The starting design is a helical minibinder of 75 residues, and the modelling finds no settled way for it to sit on its target, a bacterial DUF86 domain-containing protein. All structures and effects on binding described here come from computation, not from measurement.

Target sequence: MRPKRTPRTLEQIGDAASFVLSVTEGKTLADYAADRLLRQAVERNLEIIGEAVGRLGRDAPETVSRLSEHERIMAFRNVLIHGYDLVDDELVWDTIKTKLPVLLSEVDALLKERSR

Starting binder sequence: SKEISPADKKTIEELAVAKIPTWDDLIDAMVFVERLREKFGDDQAELLDALQQAIFAEYKGAFEKMNALMKKLAQ

Here is the predicted structure of the unmutated complex.
């Protein structure tokens, strides 16, 4: 059922964003750049986020428009997958620190609205 | 002291004539490509894939030249 897909997609976005913020908490850019396992885990979850935001845009355009950076999040996924040799650890790190907290807050608000 | 070589000065002058893209420029270009995908769908998928690859190739070339110069200037 299509209404059930939207809450699930929002939960997927929130879970992946929360995971990235959790595993990078208390770390520096230097820590991130030196840790291949951490970089791969973060990149994979950023790809999951971008893909899920894309699905949300197709399934619930009114909902996705309430995610303030949704277009840039999807575009960033495109760079991770198709522009691999352009990816800079500093750019990924900045995205984590400046975009994910806002995205998670917006997703949580949307989920709370739907559970009322 | 660190001096800029004549060859590096010429390269800097050549780059100043060309637009040097930023990461924000690349992301904006990819947002534009995705808007086209939403509008045209699968009907133009090959053309949009080619456009995307051309954009990545252009930005890769510019970033490599800029990064090489920045490493020399930091010496």
């Amino acid at each position: 059922m299509r209404p059930k897909r939207t809450p699930r997609t929002l939960e997927q976005i929130g879970d992946a964003a929360s995971f990235v913020l959790s595993v990078t908490e208390g770390k520096t850019l230097a820590d991130y750049a030196a840790d291949r396992l951490l970089r791969q885990a973060v990149e994979r979850n950023l790809e999951i986020i971008g893909e899920a935001v894309g699905r949300l845009g197709r399934d619930a355009p009114e909902t996705v428009s309430r995610l303030s950076e949704h277009e840039r999040i999807m575009a960033f996924r495109n760079v991770l997958i198709h522009g691999y040799d352009l990816v800079d650890d500093e750019l990924v790190w900045d995205t984590i620190k400046t975009k994910l907290p806002v995205l998670l807050s917006e997703v949580d608000a949307l989920l709370k609205e739907r559970s009322r | 002291s660190k001096e800029i070589s004549p060859a590096d000065k010429k390269t800097i002058e050549e780059l100043a004539v060309a637009k040097i893209p930023t990461w924000d420029d690349l992301i904006d270009a990819m947002v534009f490509v995705e808007r086209l995908r939403e509008k045209f769908g699968d009907d133009q998928a090959e053309l949009l894939d080619a456009l995307q690859q051309a954009i990545f190739a252009e930005y890769k070339g510019a970033f490599e030249k800029m990064n090489a110069l920045m490493k020399k200037l930091a010496q």

Each round makes one or two changes to the reference, meaning the best design so far, and is compared with it. Changes are always in the binder.

Q: In round 1, what do Leu26Pro and Val31Ser do? Both lie in helix 2, with no contacts that can be assigned while the binder's placement is uncertain.

A: The pair is predicted to be deleterious, and the starting design remains the reference. The variant has no reliable placement either. Proline may disrupt the helix and serine offers less nonpolar surface than valine, but their effects cannot be separated.

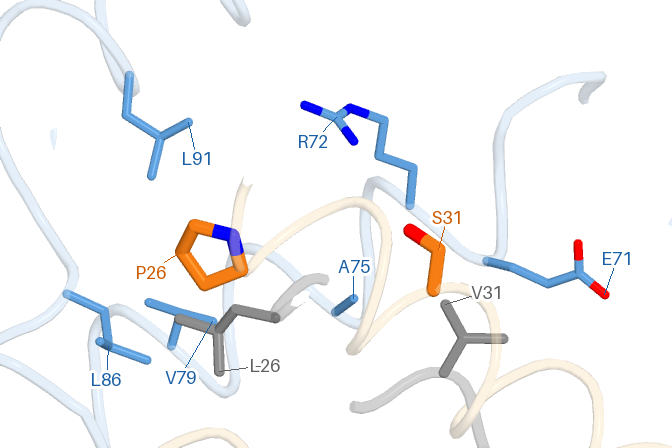
Leu26Pro and Val31Ser, with old side chains in gray, new ones in orange, and target residues including Glu71, Arg72 and Val79 in blue. Only one of the repeated predictions is pictured each time, with dashes for its possible hydrogen bonds; the discussion ignores those that don't recur across predictions.

Q: Round 2 tries Thr11Ile in helix 1, where the threonine has no known partner on the target. Does a more hydrophobic side chain matter here?

A: The change is predicted to be neutral and is not kept. The binder still lacks a defined position, so contacts offer no explanation.

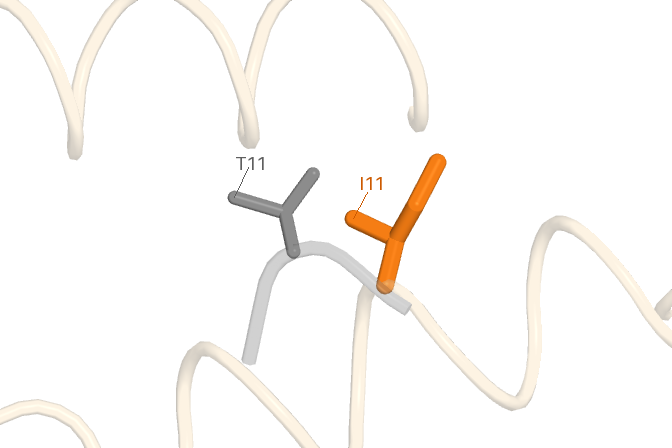
Thr11Ile, with no target residue near enough to be drawn.

Q: What about Trp23His in round 3, which puts a smaller, more polar ring at a helix 2 position whose contacts are undetermined?

A: It ranks about level with the reference, which stays. Neither version docks convincingly, so this says little about what the position prefers.

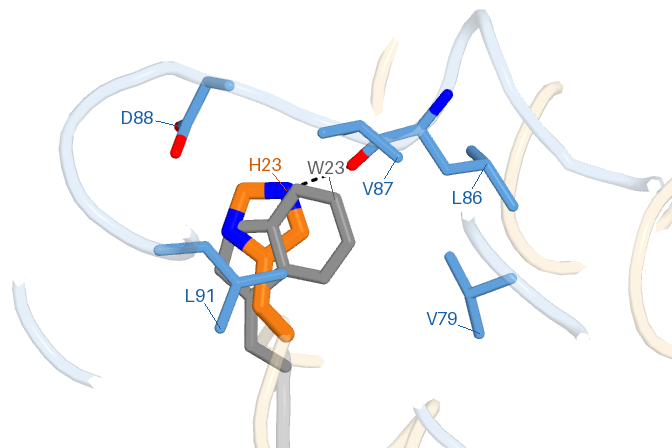
Trp23His beside target Val79, Leu86, Val87 and Leu91.

Q: Round 4 combines Gln52Thr and Phe56Val in helix 3, again without established contacts. How do two shorter, beta-branched side chains fare?

A: Predicted affinity is essentially unchanged, and neither is carried forward. The placement stays unresolved, and a binder in that state may have little to lose.

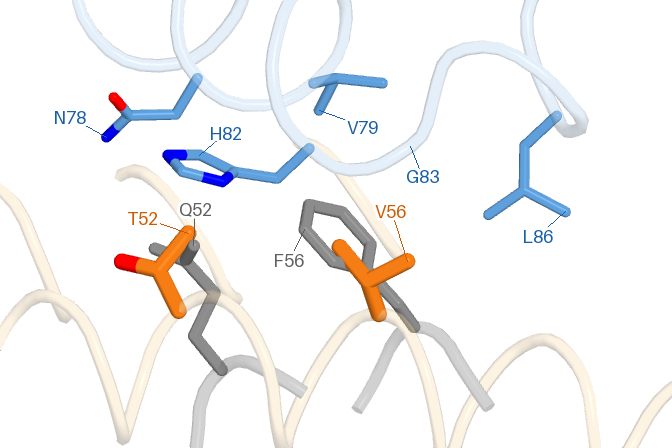
Gln52Thr and Phe56Val near target Asn78, Val79, His82 and Leu86.

Q: In round 5, Phe56Leu swaps that same helix 3 ring for an aliphatic side chain. What follows?

A: The variant performs about like the reference in silico and is set aside. Leu56 is modelled against target His82 and Gly83, but these contacts bring no clear advantage.

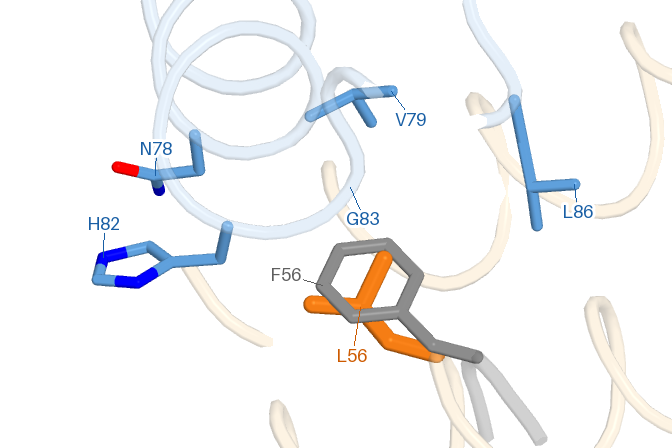
Phe56Leu with target Val79, His82, Gly83 and Leu86.

Q: Round 6 pairs Glu34Asp in helix 2 with Phe63Met in helix 3. Neither original residue has assignable contacts. What comes of a shorter acid and a more flexible hydrophobic group?

A: Predicted affinity increases greatly, and both changes enter the reference. The binder now has a defined position, with Asp34 hydrogen-bonding to target Asn78 and Met63 making no consistent target contact. The shorter acid may present its carboxylate better, or removing the ring may ease packing. Neither change is tested alone, so the credit belongs to the pair.

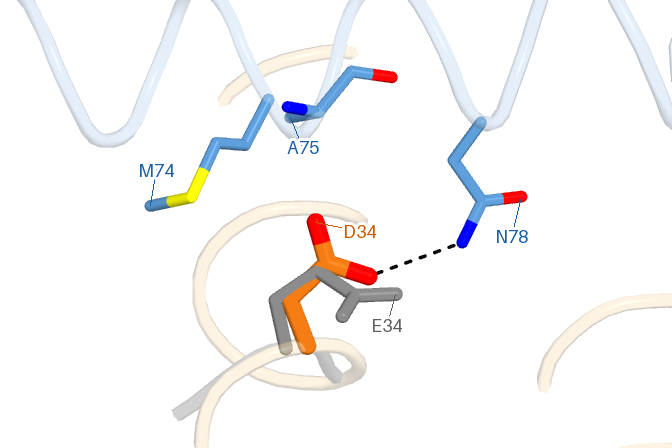
Glu34Asp near target Met74, Ala75 and Asn78.

Q: Binder Ile27, in helix 2, nestles against target Arg72, Ala75 and Phe76. What does Ile27Trp do in round 7?

A: It ranks far lower and is dropped. The binder loses its defined position, probably because the bulky indole cannot fit the space that isoleucine fills against the target helix.

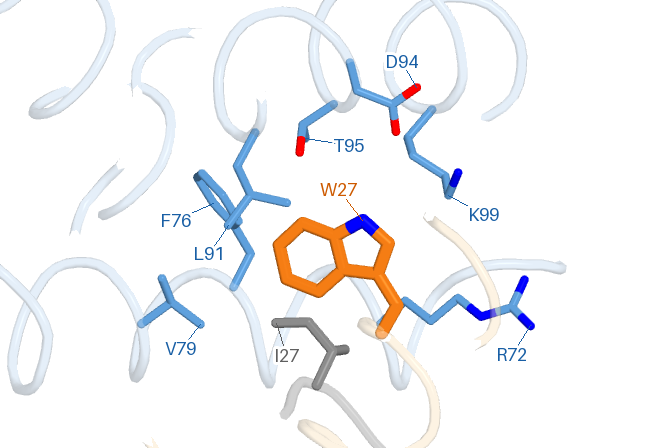
Ile27Trp among target residues including Arg72, Phe76, Val79 and Leu91.

Q: Round 8 makes Ile27Thr at that same spot, together with Arg35Pro, which replaces a helix 2 arginine salt-bridged to target Glu71. What is the result?

A: The combination is predicted to be strongly deleterious and is discarded. No dependable binding arrangement remains. Reduced nonpolar packing, the missing salt bridge and a proline within the helix could each contribute.

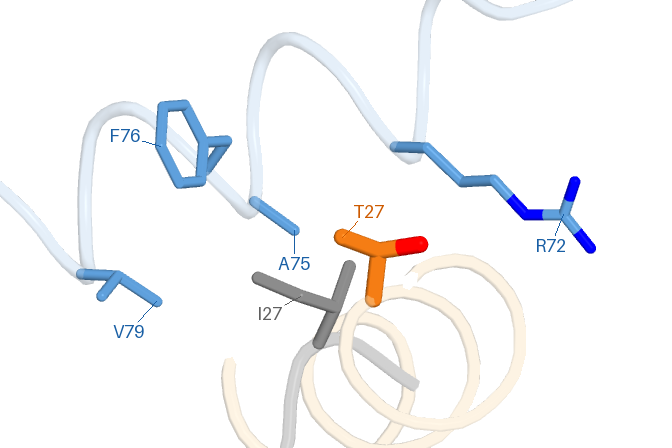
Ile27Thr facing target Arg72, Ala75, Phe76 and Val79.

Q: Binder Val31 in helix 2 rests against target Glu71 and Arg72. How does Val31His fare in round 9?

A: It underperforms by a wide margin in silico, so valine stays. The variant cannot be placed with confidence. Although both target neighbours are charged, their side chains have nonpolar stems, which may suit a compact valine better than a polar ring.

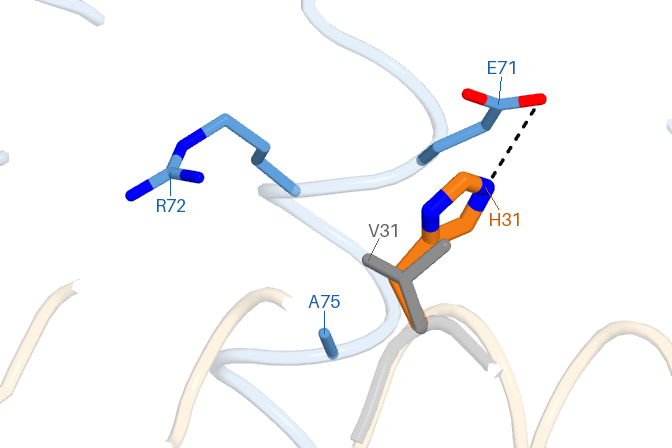
Val31His beside target Glu71, Arg72 and Ala75.

Q: Binder Trp23 covers a hydrophobic patch formed by target Phe76, Val79 and Leu91. What happens when round 10 shrinks it with Trp23Val?

A: The change is predicted to be neutral, and the reference keeps tryptophan. Val23 reaches only target Leu91, and binder Gln52 loses its hydrogen bond to target Asn78. The contacts do not explain why these losses cost so little.

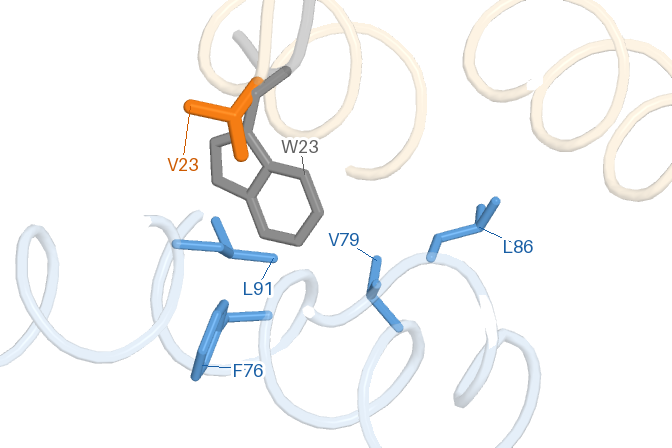
Trp23Val with target Phe76, Val79, Leu86 and Leu91.

Q: Round 11 brings Asp24Gln and Val31Met, both in helix 2. The aspartate forms a salt bridge with target Arg72, and the valine touches that arginine and target Glu71. Where does the pair rank?

A: Far below the reference, so neither is kept. The modelled complex becomes uncertain. Removing the charge may weaken the hold on target Arg72, and methionine may be too long for its site, but either could account for the drop.

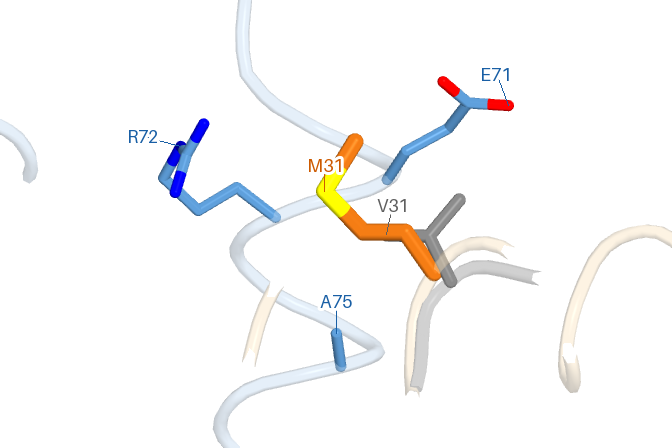
Val31Met near target Glu71, Arg72 and Ala75.

Q: From helix 3, binder Gln52 hydrogen-bonds to target Asn78. What does removing its side chain with Gln52Gly do in round 12?

A: Predicted affinity decreases sharply, and glutamine is retained. The variant has no settled placement. The same hydrogen bond disappears in round 10 at little cost, so its loss is unlikely to be the whole reason. Glycine may also destabilize the helix by making the backbone more flexible.

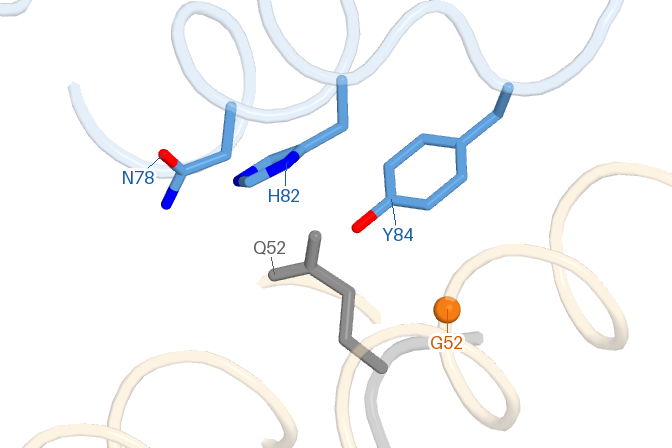
Gln52Gly with target Asn78, His82 and Tyr84.

Q: Round 13 tests Val31Asn, placing a small amide where valine meets target Glu71 and Arg72. How does it compare?

A: This change is predicted to be highly deleterious and is rejected. Again the binder finds no clear position. Asparagine is close to valine in size, which suggests that nonpolar character or shape matters here, beyond bulk alone.

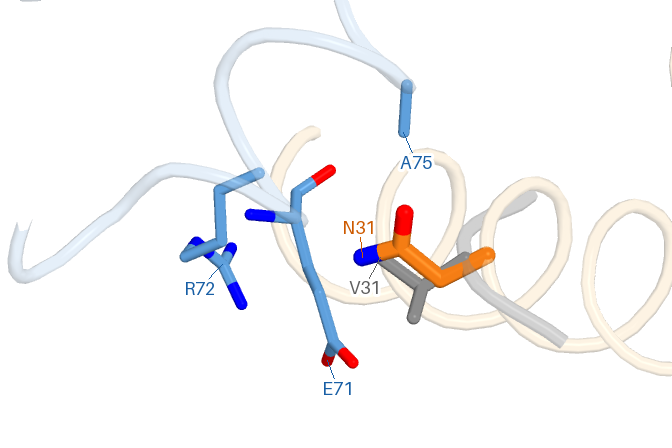
Val31Asn facing target Glu71, Arg72 and Ala75.

Q: In round 14, Val31Lys puts a positive charge by target Glu71 and Arg72, while Gln52Thr shortens the residue that bonds to target Asn78. What is their joint effect?

A: The variant ranks much lower, and the reference stands. Its contacts cannot be read reliably. Lysine might be crowded or repelled by target Arg72, and threonine is less suited to a helix than glutamine, though the share of each is unknown.

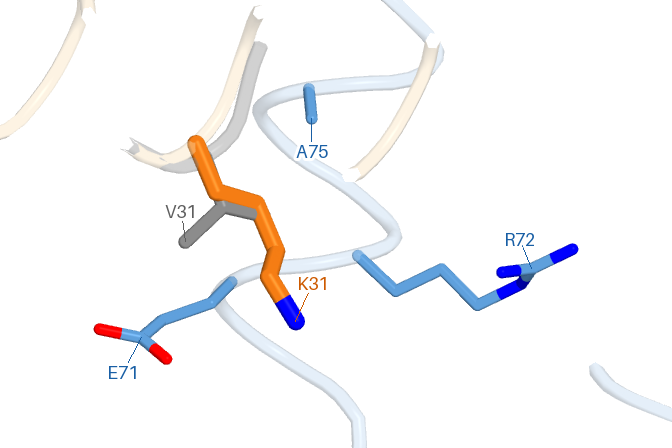
Val31Lys alongside target Glu71, Arg72 and Ala75.

Q: Binder Leu26 in helix 2 leans on target Val79. Round 15 substitutes its isomer through Leu26Ile. Does the position of the branch matter?

A: The variant underperforms heavily in silico, so leucine remains. Ile26 makes no lasting contact with the target. Branching next to the backbone probably alters the packing and keeps the side chain from reaching target Val79, even though size and hydrophobicity are much the same.

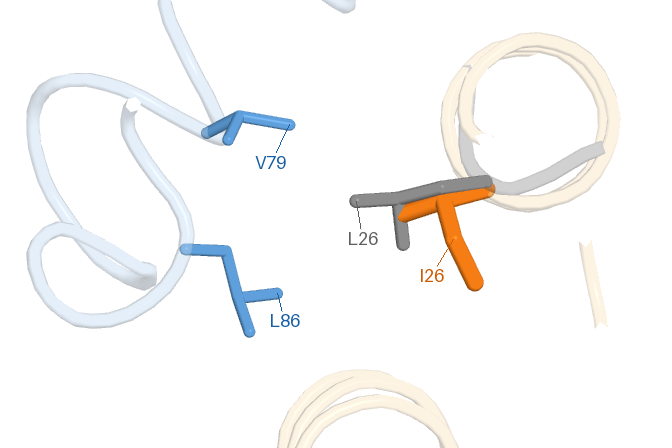
Leu26Ile near target Val79 and Leu86.

Q: Binder Gln53 in helix 3 only grazes target His82. What does Gln53Tyr do in round 16?

A: It is predicted to be beneficial and joins the reference. Tyr53 itself has no persistent target contact. Elsewhere, binder Trp23 gains contact with target Val87, while binder Met30 loses contact with target Ala75. A small shift in how the binder sits may be responsible, but the contacts give no direct explanation.

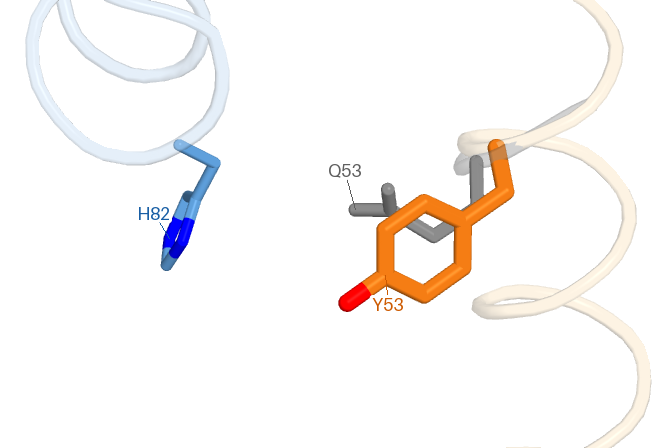
Gln53Tyr beside target His82.

Q: Binder Asp28 in helix 2 supplies a second salt bridge to target Arg72. How does Asp28Tyr fare in round 17?

A: There is a large decrease in predicted affinity, and aspartate stays. Tyr28 does not engage the target consistently. The likely cause is the lost charge pairing, which a neutral ring cannot replace and for which binder Asp24 apparently cannot compensate.

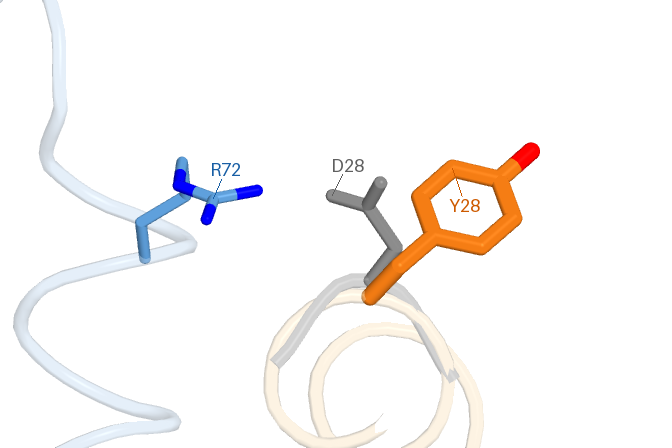
Asp28Tyr next to target Arg72.

Q: Binder Trp23 now lies against target Phe76, Val79, Val87 and Leu91. What does the smaller aromatic ring of Trp23Phe do in round 18?

A: It outperforms the reference in silico and is carried forward. Phe23 touches the same four target residues, so the gain may lie in the quality of the fit. A wholly nonpolar ring could settle into this patch more easily than indole while keeping the reach that valine lacks.

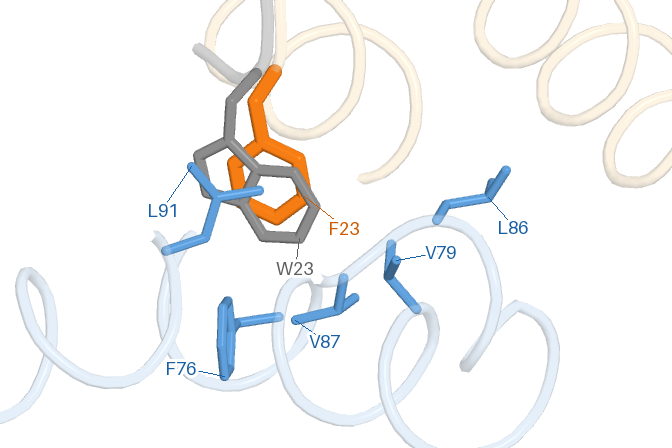
Trp23Phe with target Phe76, Val79, Leu86, Val87 and Leu91.

The best design overall is the one from round 18, carrying Trp23Phe, Glu34Asp, Gln53Tyr and Phe63Met. It ranks far higher than the start and has a confidently predicted interface.

Final binder sequence: SKEISPADKKTIEELAVAKIPTFDDLIDAMVFVDRLREKFGDDQAELLDALQYAIFAEYKGAMEKMNALMKKLAQ

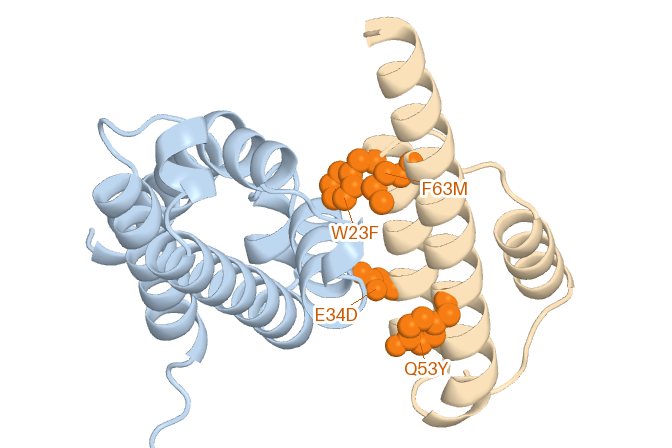
The whole final complex, with the target in pale blue, the binder in pale orange, and side chains that differ from the start as orange spheres.

For this target, the predictions favor a binder whose helix 2 presents closely fitted hydrophobic side chains. These are phenylalanine at position 23 for target Phe76, Val79, Val87 and Leu91, leucine at 26 for target Val79, isoleucine at 27 for target Arg72, Ala75 and Phe76, and valine at 31 for target Glu71 and Arg72. Position 23 tolerates some variation in size, whereas every variant altered at the other three ranks lower.

Around this strip, the favored design matches the target's charged and polar groups. Binder Asp24 and Asp28 pair with target Arg72, binder Arg35 pairs with target Glu71, and binder Asp34 and Gln52 hydrogen-bond to target Asn78. Of these binder positions, only 28 and 52 are tested singly. In helix 3, binder Phe56 covers target Val79, His82, Gly83 and Leu86. Binder Tyr59, Lys60 and, in the final model, Met63 also gather on target Leu86, with the lysine forming a salt bridge to target Asp85. Tyrosine is favored at binder position 53, though it makes no steady contact.

The predictions argue against a beta-branched residue at binder position 26, a bulky ring at 27, polar side chains at 31, loss of the acid at 28 and glycine at 52. Proline within helix 2 is probably also best avoided, although it appears only alongside other changes.